The target is a JAB domain-containing protein from Candidatus Woesearchaeota.

Target sequence: MGKIKRSFTKASISEPAFVALVSAALEAYDKETLGAIMGTVYKKKILIKHAVAYQCAIRKLEEVSIWPAKEKKIRDAINALTGYKILGDFHSHPDWTCVLSKHDKADMIENGTRISVLISVGQADGNKIPWGYDKDEKFLYGTLRGDFLLNIRVYARELNSKRIYKVPIDCPFVTSMNKKALY

Starting binder sequence: MVLTIIYSDNDSESLGFVEVDGETILILLFKASKRVRVITSRGREFKLPYENKDFEEYAREAIEVLAKLN

Here is the predicted structure of the unmutated complex.
């Protein structure tokens, strides 16, 4: 266990990335969303600076995935426009847990994806919980104005490894959201 | 008490809300790690022993613990 080399020990989500991830997950609440995460890695820390939902693929990916060559072309275009590296992908779980399914894990391994963000979205029905972290289960939680319960996790794997691990997560924007009672 | 369960068919985790005396309780059941965590809207948190219980049973237990803390 402790002998497994891990390239990533922490992930930080910027405010723009957080807003983009949450917005994408909420816009298409009744179905899963898919997109790219962008940023850099510095001293084993994943710095997620932005996220972009795949608009043309969201509704068409329920049954069919985008072809790898077309996905790469889109990712390369985003990289050229922003200067950020494509770190991996994200997707949402409406009314499901923030845990990768067997299918999600198989896709991550098959596609060679090293970093994936998962957002779960549930109905909060007026319940409000301040934003916080679970250090043991390595996720960010909170409600949004009593409407939605959100959980966010970052998953990673090493090249040529089938083992997927959870990366401890941080989002500095949650301090501001808690101050403003944006839960 | 009002119990609202947010739940997926993934056997690894379950989440739900309970409202008691104007305080919201979020219950997090982690089946894979055998942990149960309770978080309240007023910023309190505690753990419950992991047992082979359904979610409603954990909700009742959480309420009992919270009552003793109040």

All structures and binding effects here are model predictions, not experimental measurements.

The first variant of the starting design is E13->N + F17->N + R35->H. In the parent, E13 pairs with target R153, F17 lies against target A124, N127, I129 and L149, and R35 forms salt bridges with target D134, D136 and E137. The variant is predicted to bind much more weakly and has no reliable pose. Losing hydrophobic packing and two sets of charge pairs together is probably too costly.

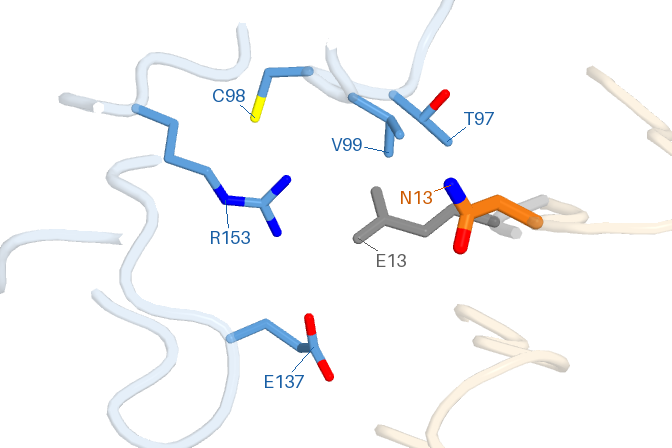
E13->N near target T97, V99 and R153, with the old side chain gray, the new one orange and target residues blue. Only one of the repeated predictions is pictured each time, with dashes for its possible hydrogen bonds; a bond that most other predictions lack is treated as absent in the text.

Next is I6->F + R35->M + R37->F. Binder I6 touches target G122 and L149, both arginines pair with target acids, and R37 also hydrogen-bonds to the backbone of target Y133. Predicted binding is far weaker, with no dependable placement. Hydrophobic side chains likely make poor partners for this acidic patch, though the extra bulk at position 6 may also matter.

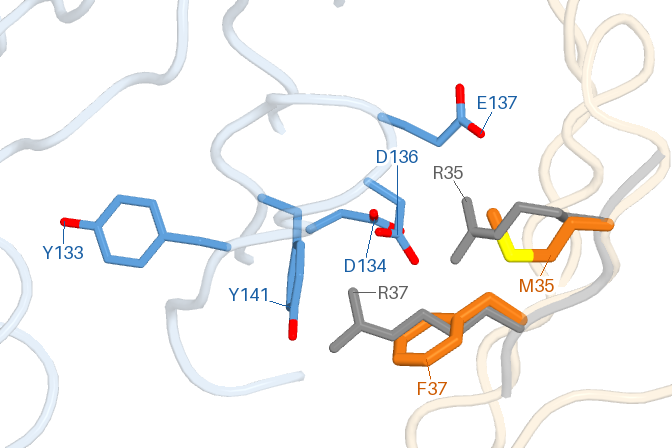
R37->F and R35->M, laid onto the parent's pose, near target Y133, D134, D136 and E137.

D9->A + E13->P + F17->E changes residues that touch target W96, R153 and the I129/L149 patch, respectively. This variant is expected to bind much more weakly, and its position on the target is uncertain. Proline may disrupt the binder's second strand, while glutamate would put a charge against hydrophobic side chains.

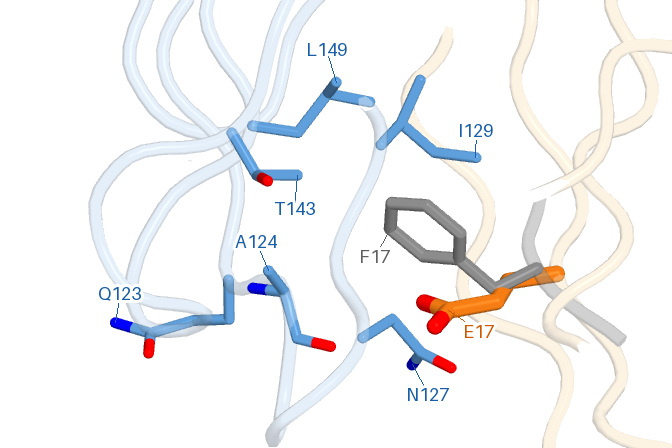
F17->E, laid onto the parent's pose, near target A124, I129 and L149.

In S8->K + D9->E + R35->S, the original S8 grazes target W96, D9 rests on it, and R35 engages the acidic patch. The variant is modelled to bind far more weakly. K8 reaches target W96, but E9 has no stable contact, S35 only brushes target E137, and binder I6 leaves target G122 and L149. The missing R35 salt bridges are a plausible cause.

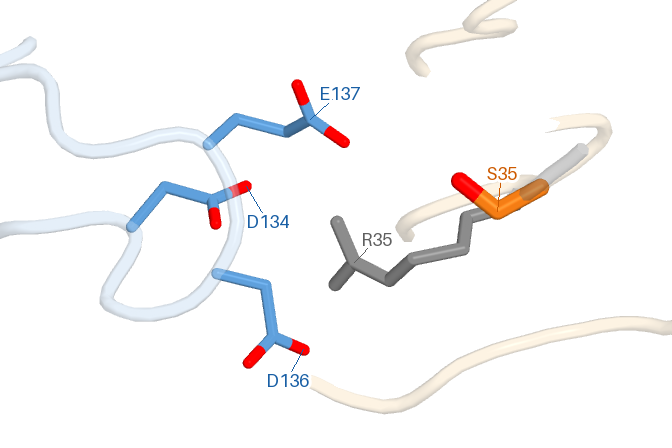
R35->S beside target D134, D136 and E137.

L28->Y + A32->E + P49->K alters a third-strand leucine lying on target F139 and two loop residues with no lasting target contact. The variant is predicted to bind more tightly and becomes the parent. Y28 keeps the F139 contact and adds packing and a hydrogen bond to target N151. Binder T24 gains a hydrogen bond to target N127, while binder I6 loosens. Tyrosine suits neighbouring aromatic and polar groups and is the likeliest contributor, although it is not tested alone.

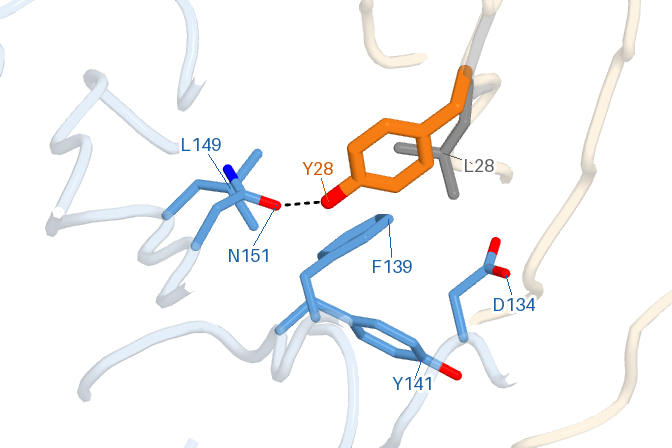
L28->Y near target F139, Y141 and N151.

The new parent receives T4->S + Y7->K + S33->E. T4 skims target D125, Y7 lies along target D95, W96 and T97, and S33 hydrogen-bonds to target E137. Predicted binding weakens. K7 retains only a faint contact with target D95. E33 pairs with target K166 but sits near the like-charged target E137, and binder E13 loses its salt bridge. Lost packing and charge repulsion could both contribute.

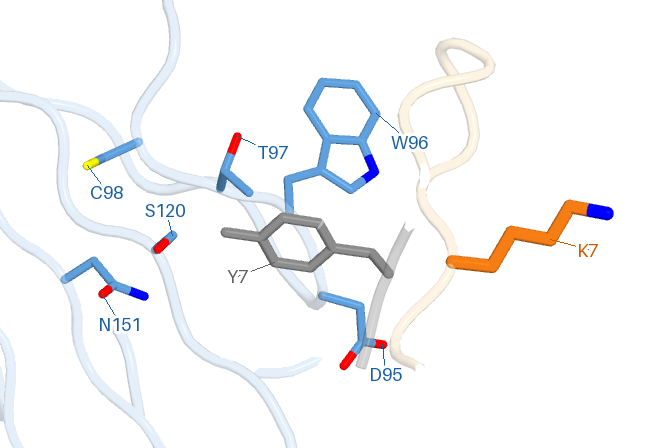
Y7->K beside target D95, W96 and T97.

Y7->T + F17->N + S41->W replaces the rings on the target's W96 loop and I129/L149 patch, plus a loop serine grazing target K128, I129 and P130. The variant is computed to bind much more weakly, and no trustworthy pose emerges. Small polar residues probably cannot replace the surface of two aromatic rings.

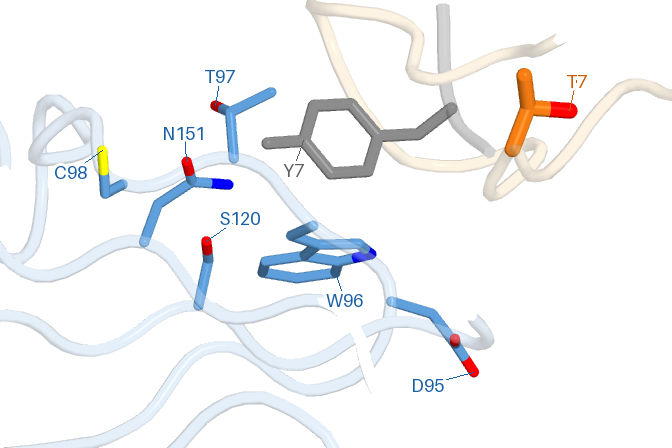
Y7->T near target D95, W96 and T97.

In E13->P + T24->A + Y28->Q, the outgoing residues supply a salt bridge to target R153, a hydrogen bond to target N127, and contacts with target F139 and N151, respectively. Expected binding is far weaker. P13 has no stable contact, A24 touches target N127 without the bond, and Q28 hardly reaches its partners. Removing three polar interactions and a ring likely explains the drop.

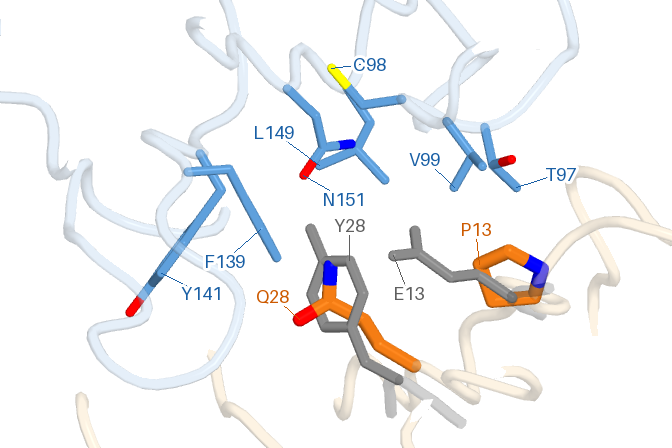
Y28->Q and E13->P with target T97, V99, F139 and N151.

I6->H + F17->Y + L26->N follows. I6 only skims target G122, Q123 and L149, while F17 and L26 both cover target I129 and L149. The variant is predicted to bind much more weakly. The binder shifts, with Y17 hydrogen-bonding to the backbone of target A124 and N26 to target N127, and neither covers target L149. The new bonds apparently do not make up for hydrophobic burial.

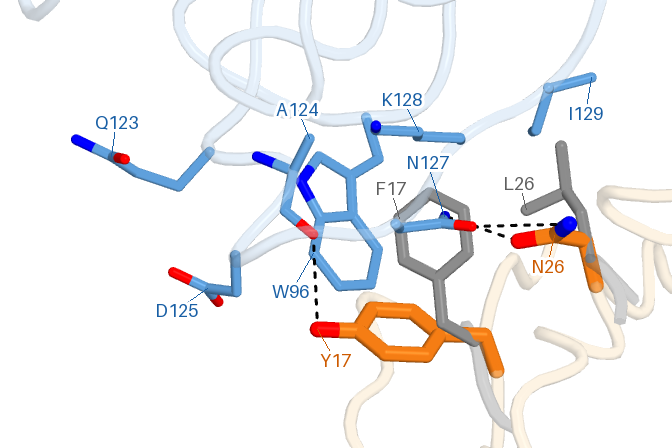
F17->Y and L26->N near target W96, A124, N127 and I129.

Y7->N + F17->R + Y28->L exchanges the rings facing target W96, I129 and F139, respectively. Modelled binding is far weaker. N7 disengages and L28 only grazes target F139. R17 finds a salt bridge with target D125 and a hydrogen bond to the backbone of target Q123, but these seem a poor trade for three packed rings.

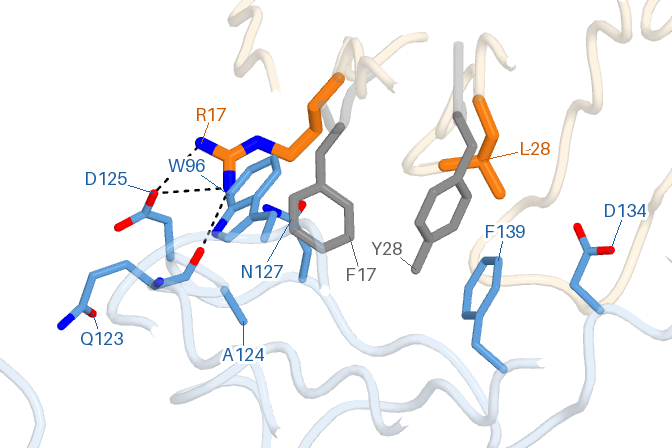
F17->R and Y28->L with target Q123, D125 and F139.

Y7->F + S12->A + R44->K changes the ring on the target's W96 loop, a serine touching target V99, and an arginine with no persistent contact. The variant is predicted to bind about as tightly as the parent, which is kept. F7 and A12 preserve the old packing, suggesting that neither hydroxyl is needed in this parent.

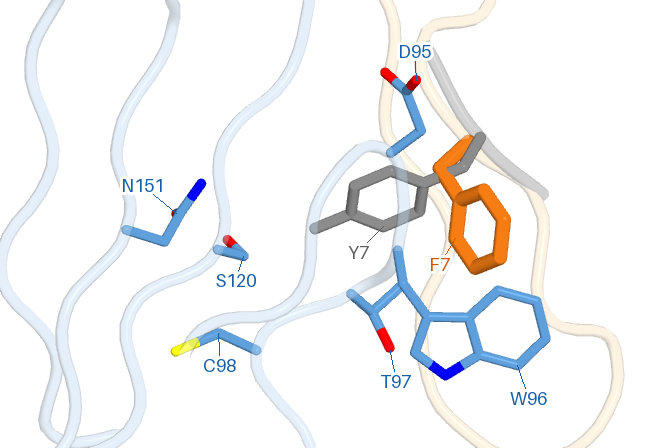
Y7->F beside target D95, W96 and T97.

Next comes Y7->N + L26->I + R37->V. Y7 lines the target's W96 loop, L26 covers target I129 and L149, and R37 pairs with target D136. The variant is expected to bind more weakly. I26 keeps both contacts, but N7 barely reaches target W96, and V37 touches target D134 with no charge to offer. Binder E13 also loses its salt bridge. Positions 7 and 37 look more responsible than 26.

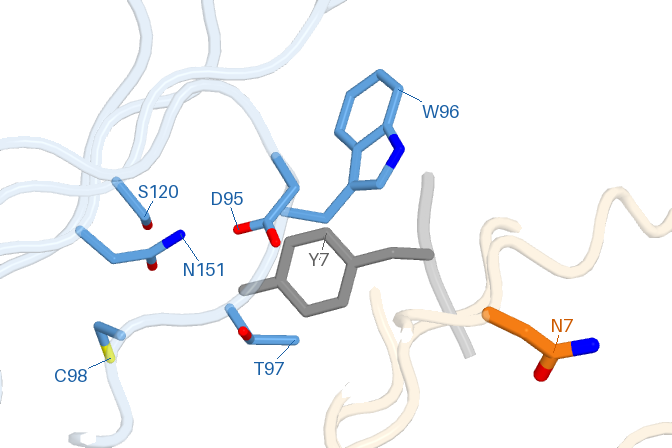
Y7->N near target D95, W96 and T97.

In L15->V + R44->E + E45->L, the original L15 grazes target L149 and N151. On the fifth strand, R44 has no stable contact and E45 skims target Y141. The variant is predicted to bind more tightly and is carried forward as the parent. L45 rests against target D134 and Y141, while V15 stays marginal and E44 makes no lasting contact. Binder I6, E13 and F17 gain contacts with target G122, T97 and T143, respectively. Leucine may help by covering an aromatic ring and removing a negative charge near the acidic patch, but its effect is not isolated.

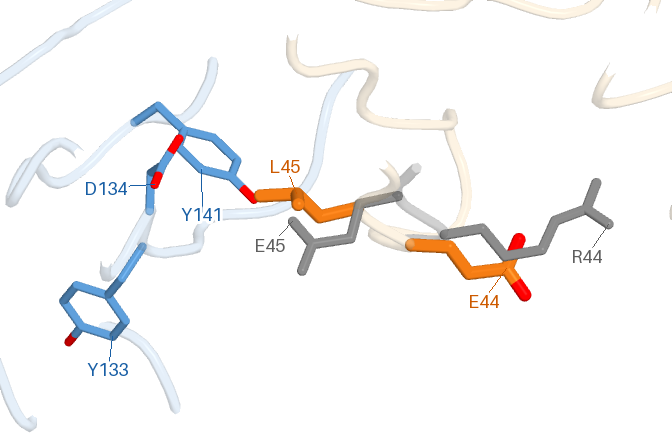
E45->L and R44->E with target Y133, D134 and Y141.

Y7->F + S12->A + R35->S is applied to this parent, in which Y7 also hydrogen-bonds to target N151. S12 touches target V99, and R35 lies on target D136 and pairs with target E137. Binding is predicted to weaken. F7 and A12 keep their packing, and S35 offers a hydrogen bond in place of the salt bridge. The first two mutations were tolerated earlier, which points to R35, though the lost Y7 hydrogen bond may now count too.

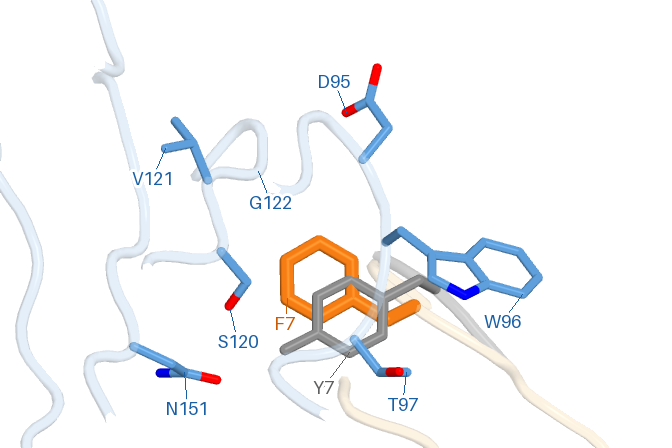
Y7->F near target W96, T97 and N151.

Y7->V + S12->Q + F30->H changes the same contacts with the target's W96 loop and V99, plus a ring lying on target E137 and F139. Predicted binding is essentially unchanged, and the parent stays. V7 instead meets target G122 and L149, Q12 adds a hydrogen bond to target T97, H30 keeps the old contacts, and binder N10 reaches target W96. This rearrangement may offset the missing tyrosine.

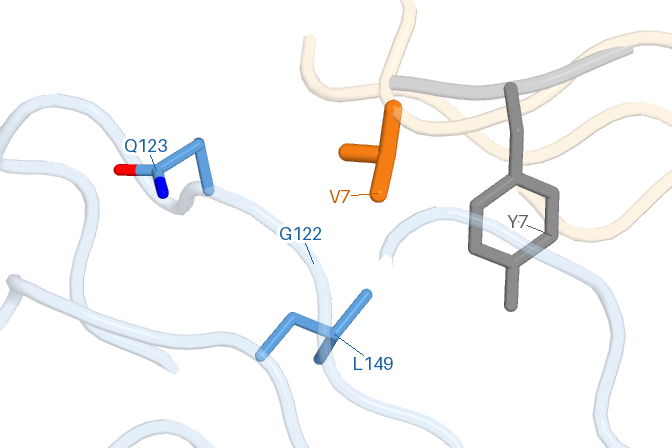
Y7->V near target G122, Q123 and L149, with the parent laid onto the new pose.

In Y28->W + R35->Q + I39->R, the parent's Y28 bonds to target N151, R35 pairs with target E137, and I39 lies on target I129 and Y141. The variant is modelled to bind more weakly. W28 covers target F139 and Y141 without the N151 bond, Q35 only brushes target E137, and R39 hydrogen-bonds to target Y141 but leaves I129. Any of these losses could be responsible.

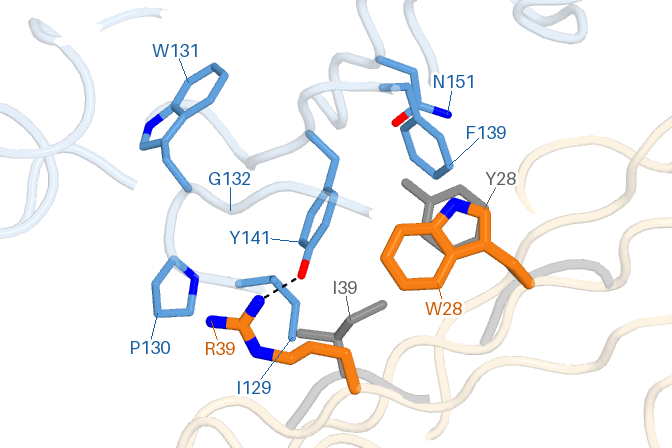
Y28->W and I39->R near target I129, F139, Y141 and N151.

Y28->K + F30->H + L45->K replaces two rings on target F139 and the leucine on target D134 and Y141. The variant is predicted to bind much more weakly. K28 still touches target F139 and bonds to N151, and H30 keeps its contacts. K45 trades its packing for a hydrogen bond to the backbone of target Y133, and binder Y7 leaves target D95 and W96. Since H30 was tolerated before, poorer hydrophobic coverage by the lysines is the likelier cause.

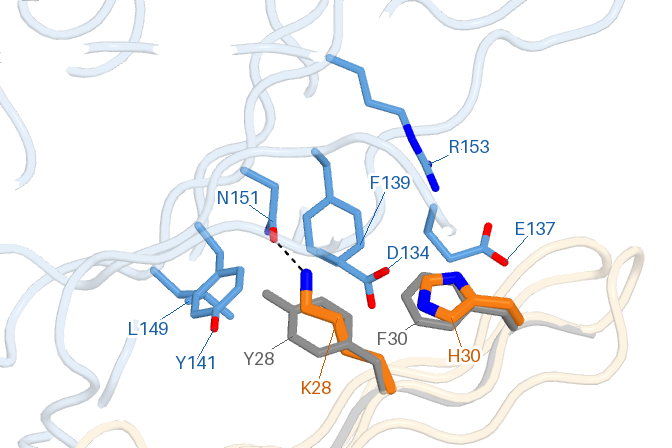
Y28->K and F30->H with target E137, F139 and N151.

The best design carries L15->V + L28->Y + A32->E + R44->E + E45->L + P49->K and is predicted to bind much more tightly than the start.

Final binder sequence: MVLTIIYSDNDSESVGFVEVDGETILIYLFKESKRVRVITSRGELFKLKYENKDFEEYAREAIEVLAKLN

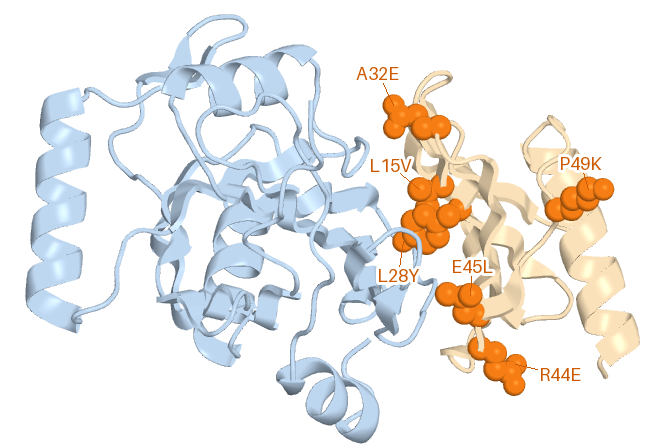
The final complex, with the target pale blue, the binder pale orange and side chains that differ from the start as orange spheres.

The predictions favor a binder sheet with a hydrophobic centre and polar partners around it, although every variant combines mutations, so each positional preference is an inference. Binder F17 and an aliphatic residue at 26 cover target I129 and L149, while I39 and L45 cover target Y141. Tyrosine is preferred at 28, where it offers both a ring to target F139 and a hydrogen bond to target N151. Arginines at 35 and 37 complement target D134, D136 and E137, and binder E13 pairs with target R153.

There appears to be more freedom at position 7, which accepts tyrosine, phenylalanine or, with accompanying changes, valine. Position 12 also tolerates change, and 30 can be phenylalanine or histidine. The predictions disfavor small polar or charged replacements at 7, 17, 26 and 28, proline in the strand at 13, loss of either interface arginine, and probably added negative charge beside target E137. New hydrogen bonds generally do not appear to repay lost hydrophobic packing.